Mutating a minibinder against an Acinetobacter sigma factor domain

The target is an RNA polymerase sigma factor 70 region 4 type 2 domain-containing protein from Acinetobacter.

Target sequence: MNLNVEKQLWFSHVYQSQQSSLLSWFKHKLQHHHQSEDLSQEVFYRALKSDYCFEKIKEPQAWLMGIAKHVIIDYWRHQHVEHLYLDALAQLPEEYYPSAEYEVCIRETLYQVHLMLEKLPQRTAQVFLLSQLDGLTYRAISEKLDISEATVKRDMKQAFLACISLYNQTD

Starting binder sequence: MKALKKLLKTLKKVAKEYKKRKKKFKKAVENFDDDDDDDDDEEAEKLTEMFLEFLVLKLLIRVQKVPVKREKIKEKK

Backbone model:
């Protein structure tokens, strides 16, 4: 019965060693101090609840970063989808408020955009999300990521074209 | 059945506007000058506005394709 104790000790060590870097990553992505802490703790909660084999995890930082990417996507999906959903509802006649099936359909559509962006180079998707979700100017993104404004423009153009291509198939 | 006719009229209008805005947005993205480091904040904000308009209209069209169940329209906020 030492395996459960070993797993708990291993996880506690990973938590202590990775907490600060993971929090810094969320602060960079979200620019919101209080939400960054909540989301970084969500990563550890999901990791703890997952059916992992600690002996097989050779790079705990990479393992946690994989979870973190899913956590931040779920967060962005809920925040951005809720805003677009409410705006879309405002365009409909009042007698046509959507059912739960409509809500799922809308959220699925917006989630597909997020998944498509994850297939793009990581920096390209990051630039797009900082611009469209966090509202940063291209200059602010250039400064934040230490890349040229021309690079930001190229990343944005690539991401916009990818979004347009996605919806060409669903017209 | 007044509500249904109004909805169909609105949806036709949305579909027409979607095609128009999608074409305009695609053209603006293709013409976006990404060769230099010039500060194009005004053009960047215009692209963002066009993207949001395109996305909202696509979502409205997507909503009309889902079957609508009969439910009470009154909801507490």
């Amino acid at each position: 019965m030492n395996l459960n104790v070993e797993k708990q000790l291993w996880f506690s060590h990973v938590y202590q060693s990775q907490q600060s870097s993971l929090l810094s990553w969320f602060k960079h992505k979200l620019q919101h101090h209080h939400q960054s802490e909540d989301l970084s703790q969500e990563v550890f909660y999901r990791a703890l609840k997952s059916d992992y084999c600690f002996e097989k995890i050779k790079e705990p930082q990479a393992w946690l970063m994989g979870i973190a990417k899913h956590v931040i996507i779920d967060y962005w999906r809920h925040q951005h989808v809720e805003h677009l959903y409410l705006d879309a509802l405002a365009q409909l006649p009042e007698e046509y408020y959507p059912s739960a099936e409509y809500e799922v359909c809308i959220r699925e559509t917006l989630y597909q955009v997020h998944l498509m962006l994850e297939k793009l180079p990581q920096r390209t998707a990051q630039v797009f999300l900082l611009s469209q979700l966090d509202g940063l100017t291209y200059r602010a993104i250039s400064e934040k990521l230490d890349i040229s404004e021309a690079t930001v423009k190229r990343d944005m153009k690539q991401a916009f074209l990818a979004c347009i291509s996605l919806y060409n198939q669903t017209d | 059945m007044k509500a249904l006719k109004k909805l169909l009229k609105t949806l036709k209008k949305v579909a027409k506007e979607y095609k128009k805005r999608k074409k305009k947005f695609k053209k603006a993205v293709e013409n976006f000058d990404d060769d230099d480091d010039d500060d194009d904040d005004e053009e960047a904000e215009k692209l963002t506005e066009m993207f949001l308009e395109f996305l909202v209209l696509k979502l409205l069209i997507r909503v009309q394709k889902v079957p609508v169940k009969r439910e009470k329209i009154k909801e507490k906020k």

However plausible they seem, all structures and binding effects here are computed, not measured.

Candidate 1. Problem: The starting binder is the running best. Its R62, in helix 2, rests on target C105 and hydrogen-bonds to T109. Give a verdict on R62H: tighter, looser or the same predicted binding? Solution: About the same, so R62 stays. Histidine keeps C105 but loses the hydrogen bond, while the pose shifts and binder V56 meets target L92, perhaps compensating.

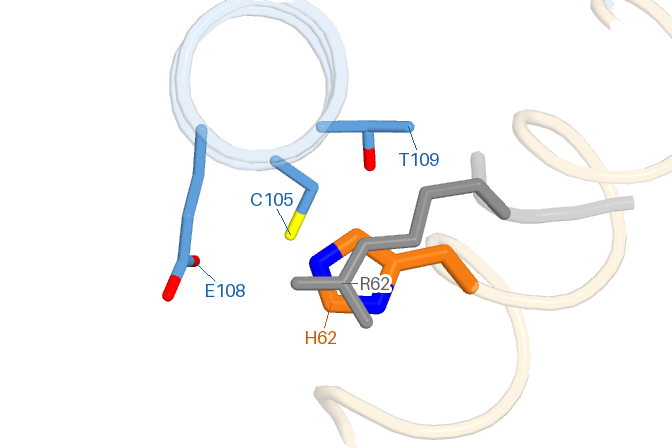
R62H beside target C105, E108 and T109, with the old side chain gray, the new one orange and target residues blue. Each close-up shows one of several predicted models, with close polar atoms joined by dashes; the text counts only contacts that most of the models share.

Candidate 2. Problem: Binder Y18, in helix 1, hydrogen-bonds to target D171; loop residue D34 lies against target K153 and R154; and V63, in helix 2, touches target Y102. Describe the predicted consequence of Y18L/D34P/V63A. Solution: None, so the set is dropped. In a shifted pose, L18 meets target Y167, P34 adds target K157 and A63 keeps Y102. New salt bridges to target R154 and E101 may offset lost loop bonds to K153 and A150.

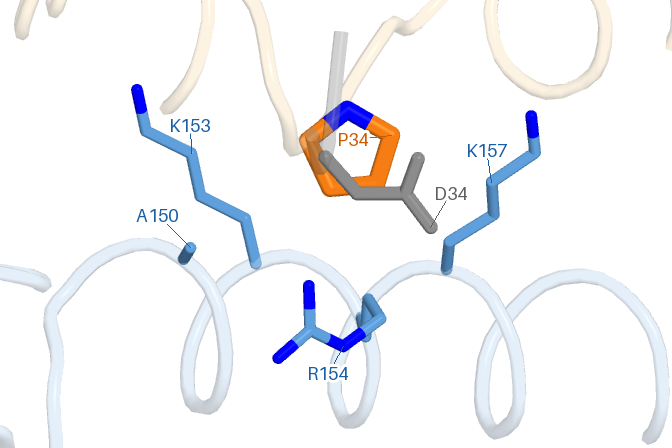
D34P with target A150, K153, R154 and K157.

Candidate 3. Problem: Binder L7, in helix 1, touches target Y96, and loop residue D37 hydrogen-bonds to the backbone of target A150. Binder K58, in helix 2, contacts target Y167 and T170 and forms a salt bridge with D171. Would L7M/D37F/K58D make the binder better? Solution: Probably not; it is predicted to be worse, with no reliable pose. D58 could repel target D171, but the mutations cannot be judged separately.

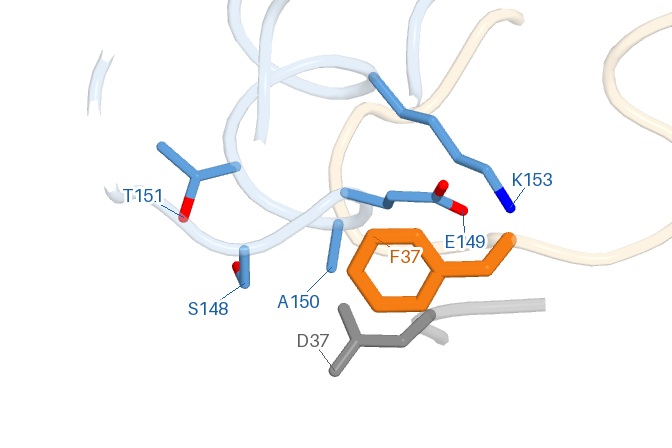
D37F, overlaid on the earlier design's pose, near target E149, A150 and K153.

Candidate 4. Problem: Binder loop residue D33 grazes target K153. In helix 2, L55 contacts target Y167, and L59 sits against target I106 and T109. Is D33L/L55F/L59R predicted to be the better binder? Solution: No, it is predicted to be far worse, and its placement is uncertain. Arginine beside nonpolar I106 is a plausible culprit, though either other mutation could contribute.

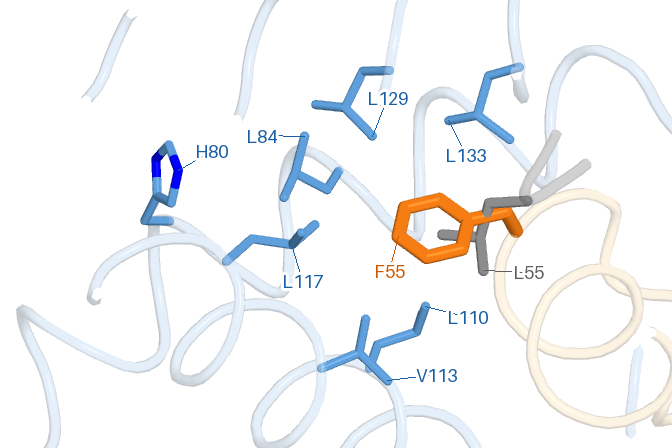
L55F with target residues including H80, L84, L110 and V113.

Candidate 5. Problem: Binder Y18 hydrogen-bonds to target D171. In helix 2, L52 has no lasting target contact and F54 leans on target Y167. True or false: Y18L/L52K/F54Y strengthens predicted binding. Solution: True, and this becomes the running best. L18 makes no consistent contact, K52 brushes target D87 and Q132, and Y54 grazes target C163 and I164. Such faint contacts explain little. The pose shifts, however, bringing binder V56, R62 and P67 against target Q91, T109 and Y102 respectively, which may help.

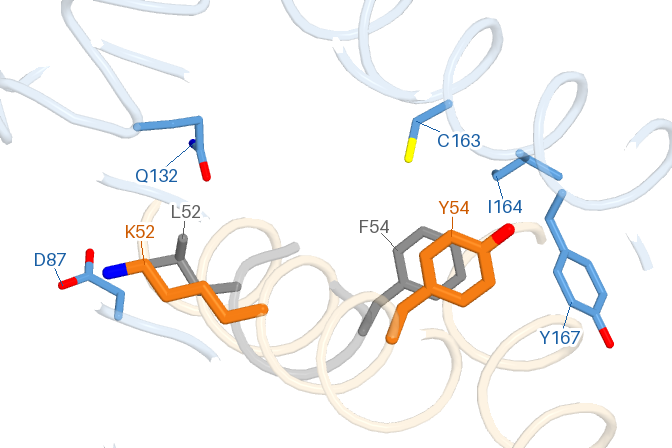
F54Y and L52K with target D87, Q132, C163, I164 and Y167.

Candidate 6. Problem: Binder A44, in helix 2, sits against target Y138. Give a verdict on A44V: tighter, looser or the same? Solution: Much looser, by prediction, and no dependable pose emerges. The space beside the aromatic ring probably fits a methyl group but not a branched side chain.

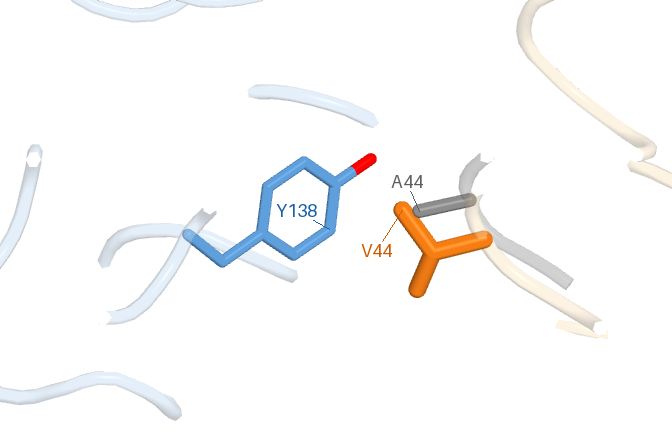
A44V beside target Y138.

Candidate 7. Problem: Binder L60, in helix 2, contacts target L92. Describe the predicted consequence of L60P. Solution: Decline. The model cannot place the binder with confidence. Proline lacks the backbone NH needed for helical hydrogen bonding, so it may distort the helix as well as remove a leucine contact.

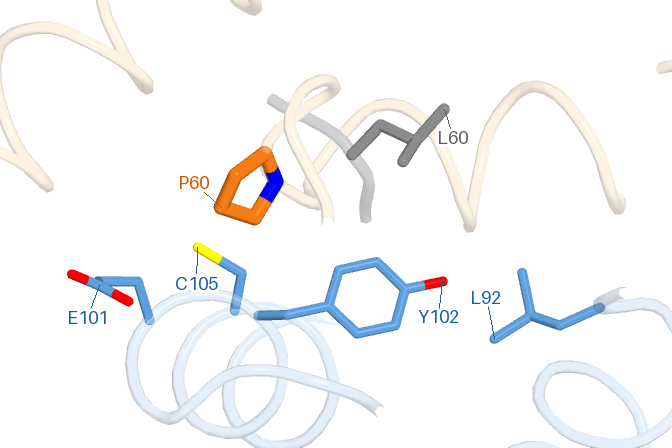
L60P with target L92, E101, Y102 and C105.

Candidate 8. Problem: Binder L47, in helix 2, rests on target F160. Would L47F make the binder better? Solution: Probably not; it looks far worse in the prediction, with no trustworthy pose. Aromatic rings can pair well, but this space may be too small for another one.

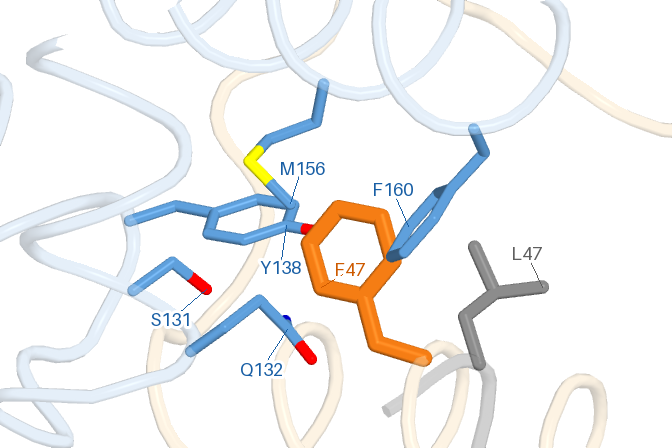
L47F, overlaid on the earlier design's pose, near target Q132, Y138, M156 and F160.

Candidate 9. Problem: Binder Y54 only grazes target C163 and I164. Is the reversion Y54F predicted to be the better binder? Solution: No, it is predicted to be worse. F54 returns to target Y167, but binder K22, F32 and P67 lose contacts with target I164, K157 and Y102 respectively. Only a hydroxyl is removed, which suggests that it helps seat the binder and contributes to candidate 5's gain.

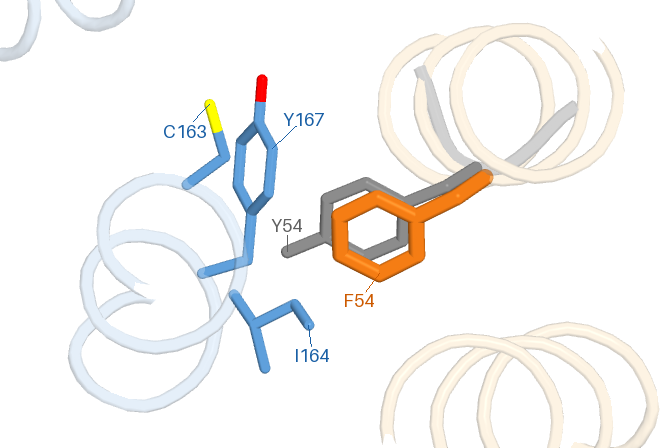
Y54F with target C163, I164 and Y167.

Candidate 10. Problem: Binder K22, in helix 1, lies along target I164 and hydrogen-bonds to N168. True or false: K22Y strengthens predicted binding. Solution: False; predicted binding weakens and the pose becomes uncertain. Lysine offers a flexible nonpolar stem with a polar tip, a combination that a rigid ring probably cannot reproduce here.

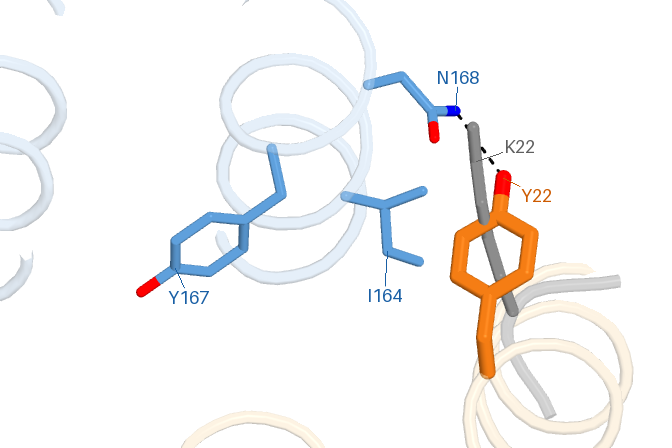
K22Y with target I164, Y167 and N168.

Candidate 11. Problem: Binder loop residue D38 makes slight contact with target E149 and K153. Give a verdict on D38G: tighter, looser or the same? Solution: About the same in the model, so D38 stays. Glycine still skims K153. Binder D37 loses hydrogen bonds to the backbone of target E149 and A150, while binder L55 and K58 gain contacts with target Y167. The D38 side chain appears dispensable.

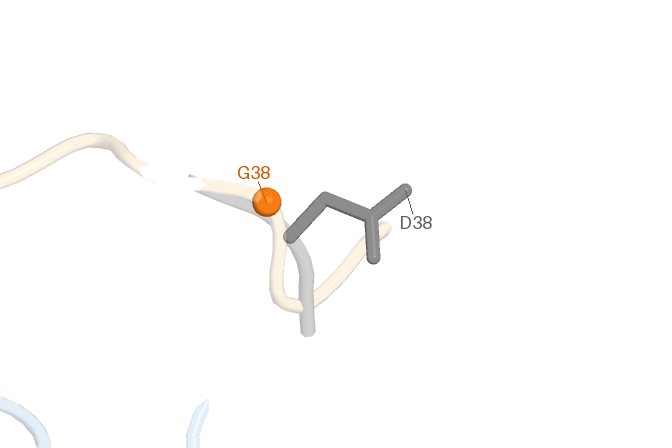
D38G, with no target residue close enough to be drawn.

Candidate 12. Problem: Binder F25, in helix 1, nestles against target F160 and I164. Describe the predicted consequence of F25Y. Solution: Decline, and a steep one, leaving no credible pose. The added hydroxyl probably crowds this nonpolar patch or is buried without a hydrogen-bond partner.

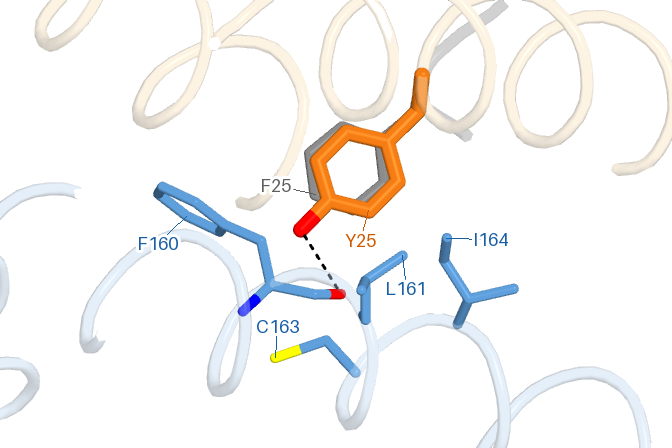
F25Y with target F160, L161, C163 and I164.

Candidate 13. Problem: In the running best, binder K58 touches target Y167 but no longer forms a salt bridge. Would K58I make the binder better? Solution: Probably, yes; predicted binding improves and the mutation is carried forward. Isoleucine contacts target L166 as well as Y167, suggesting that a compact nonpolar group suits this spot. Binder K22 trades its hydrogen bond with target N168 for one to the Y167 backbone, which binder Y54 now also engages. Binder R62 gains a hydrogen bond to target Q112.

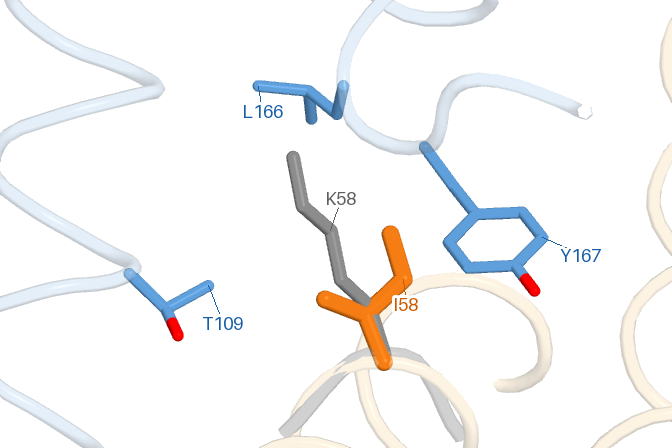
K58I near target T109, L166 and Y167, with the previous binder overlaid on the new pose.

Candidate 14. Problem: Binder loop residue D34 lies against target K153, R154 and K157. Is D34P alone predicted to give the better binder? Solution: No, it is predicted to be comparable and is not kept. Proline retains those neighbors and adds a backbone hydrogen bond to K153. As the pose shifts, binder D35 gains a salt bridge to target R154 and binder D36 loses one to K153. The loop seems to trade contacts without net benefit.

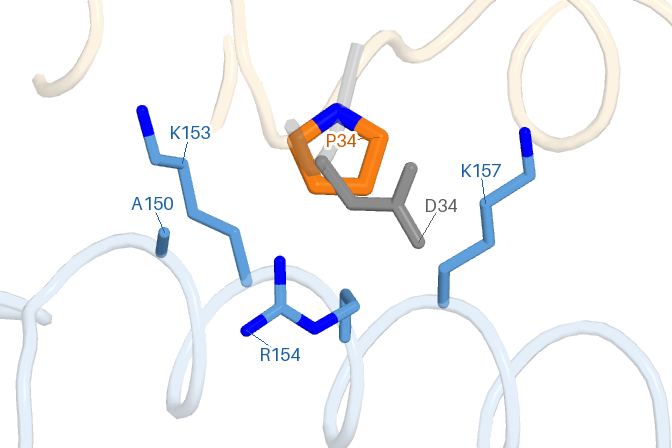
D34P with target A150, K153, R154 and K157.

Candidate 15. Problem: Binder I58 fits against target L166 and Y167. True or false: I58F strengthens predicted binding. Solution: False; predicted binding gets much weaker. The ring touches target T109 and Y167 but leaves L166. Binder K22 and Y54 lose their hydrogen bonds to the Y167 backbone, and Y54 also loses one to target I164. The extra bulk probably displaces these partners.

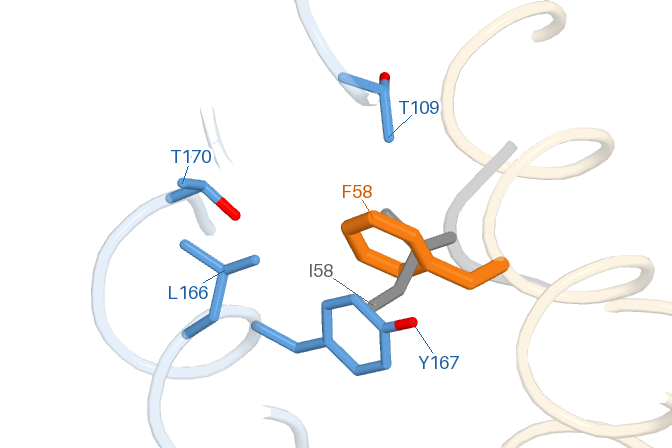
I58F with target T109, L166, Y167 and T170.

Candidate 16. Problem: Binder L59, in helix 2, contacts target I106 and T109. Give a verdict on L59V: tighter, looser or the same? Solution: Tighter, by prediction, making this the running best. Valine keeps both partners, and binder R62 now rests on target C105. The shorter side chain may let the helix settle closer.

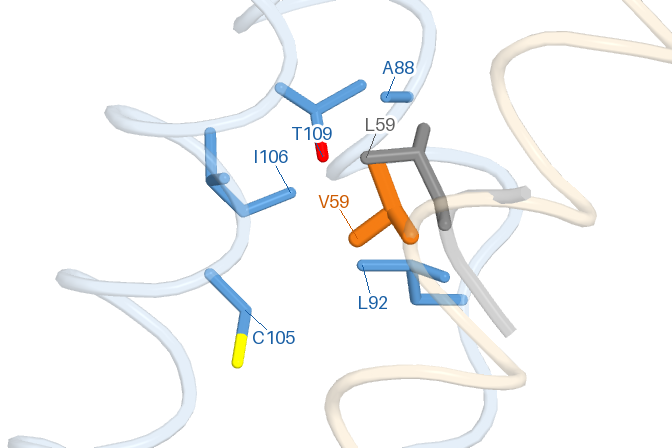
L59V with target A88, L92, C105, I106 and T109.

Candidate 17. Problem: Binder D34 touches target K153 and R154, and D40, in helix 2, also touches K153. Binder Y54 lies against target I164 and Y167 and hydrogen-bonds to their backbones. Describe the predicted consequence of D34P/D40T/Y54F. Solution: Decline, by a wide margin. P34 adds target K157, while T40 reaches target Y138 and hydrogen-bonds to K153. F54 loses the backbone bonds, the pose shifts, and binder L18 and I61 leave target Y167. Candidates 9 and 14 point toward Y54F more than D34P, but D40T is never tested alone.

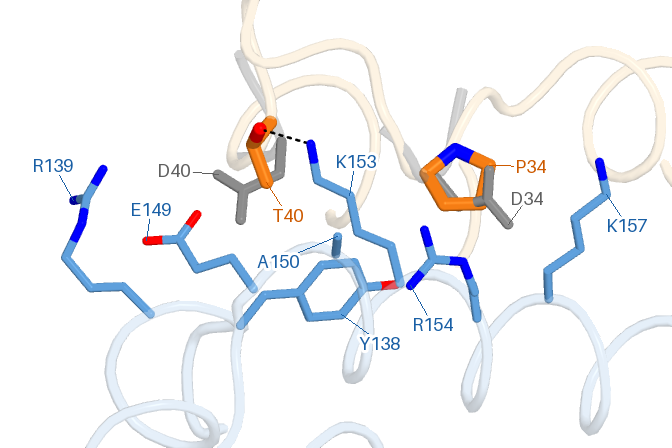
D34P and D40T with target residues including Y138, E149, K153, R154 and K157.

The best design overall is candidate 16, carrying Y18L/L52K/F54Y/K58I/L59V. It has a confidently modelled interface and is predicted to bind far better than the starting binder.

Final binder sequence: MKALKKLLKTLKKVAKELKKRKKKFKKAVENFDDDDDDDDDEEAEKLTEMFKEYLVLIVLIRVQKVPVKREKIKEKK

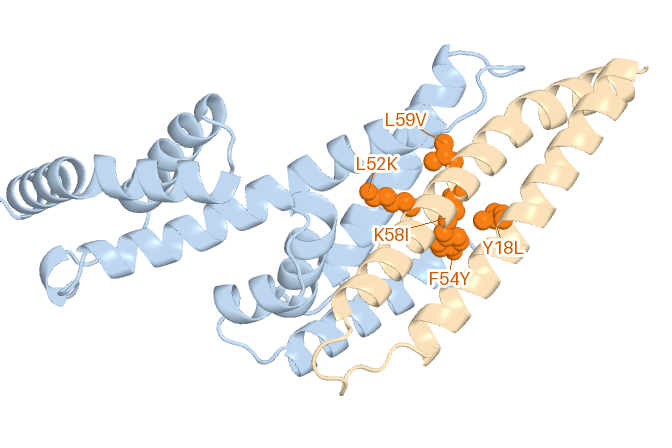
The final complex, with the target pale blue, the binder pale orange and side chains that differ from the start as orange spheres.

The predictions favor closely fitted nonpolar side chains at the core of this interface: binder F25 against target F160 and I164, A44 against Y138, L47 against F160, I58 against L166 and Y167, V59 against I106 and T109, and L60 against L92. Binder V29 and F51 also cover target F160, though neither is tested by mutation.

Polar groups are favored where they can reach the target backbone, as the lysine at binder position 22 and the tyrosine hydroxyl at 54 do around target Y167. Binder positions 34, 38 and 62 tolerate the single substitutions tried, without predicted gain. The predictions argue against extra bulk at 44 and 47, a hydroxyl on F25, aromatic rings at 22 and 58, proline at 60, and removing the hydroxyl from Y54.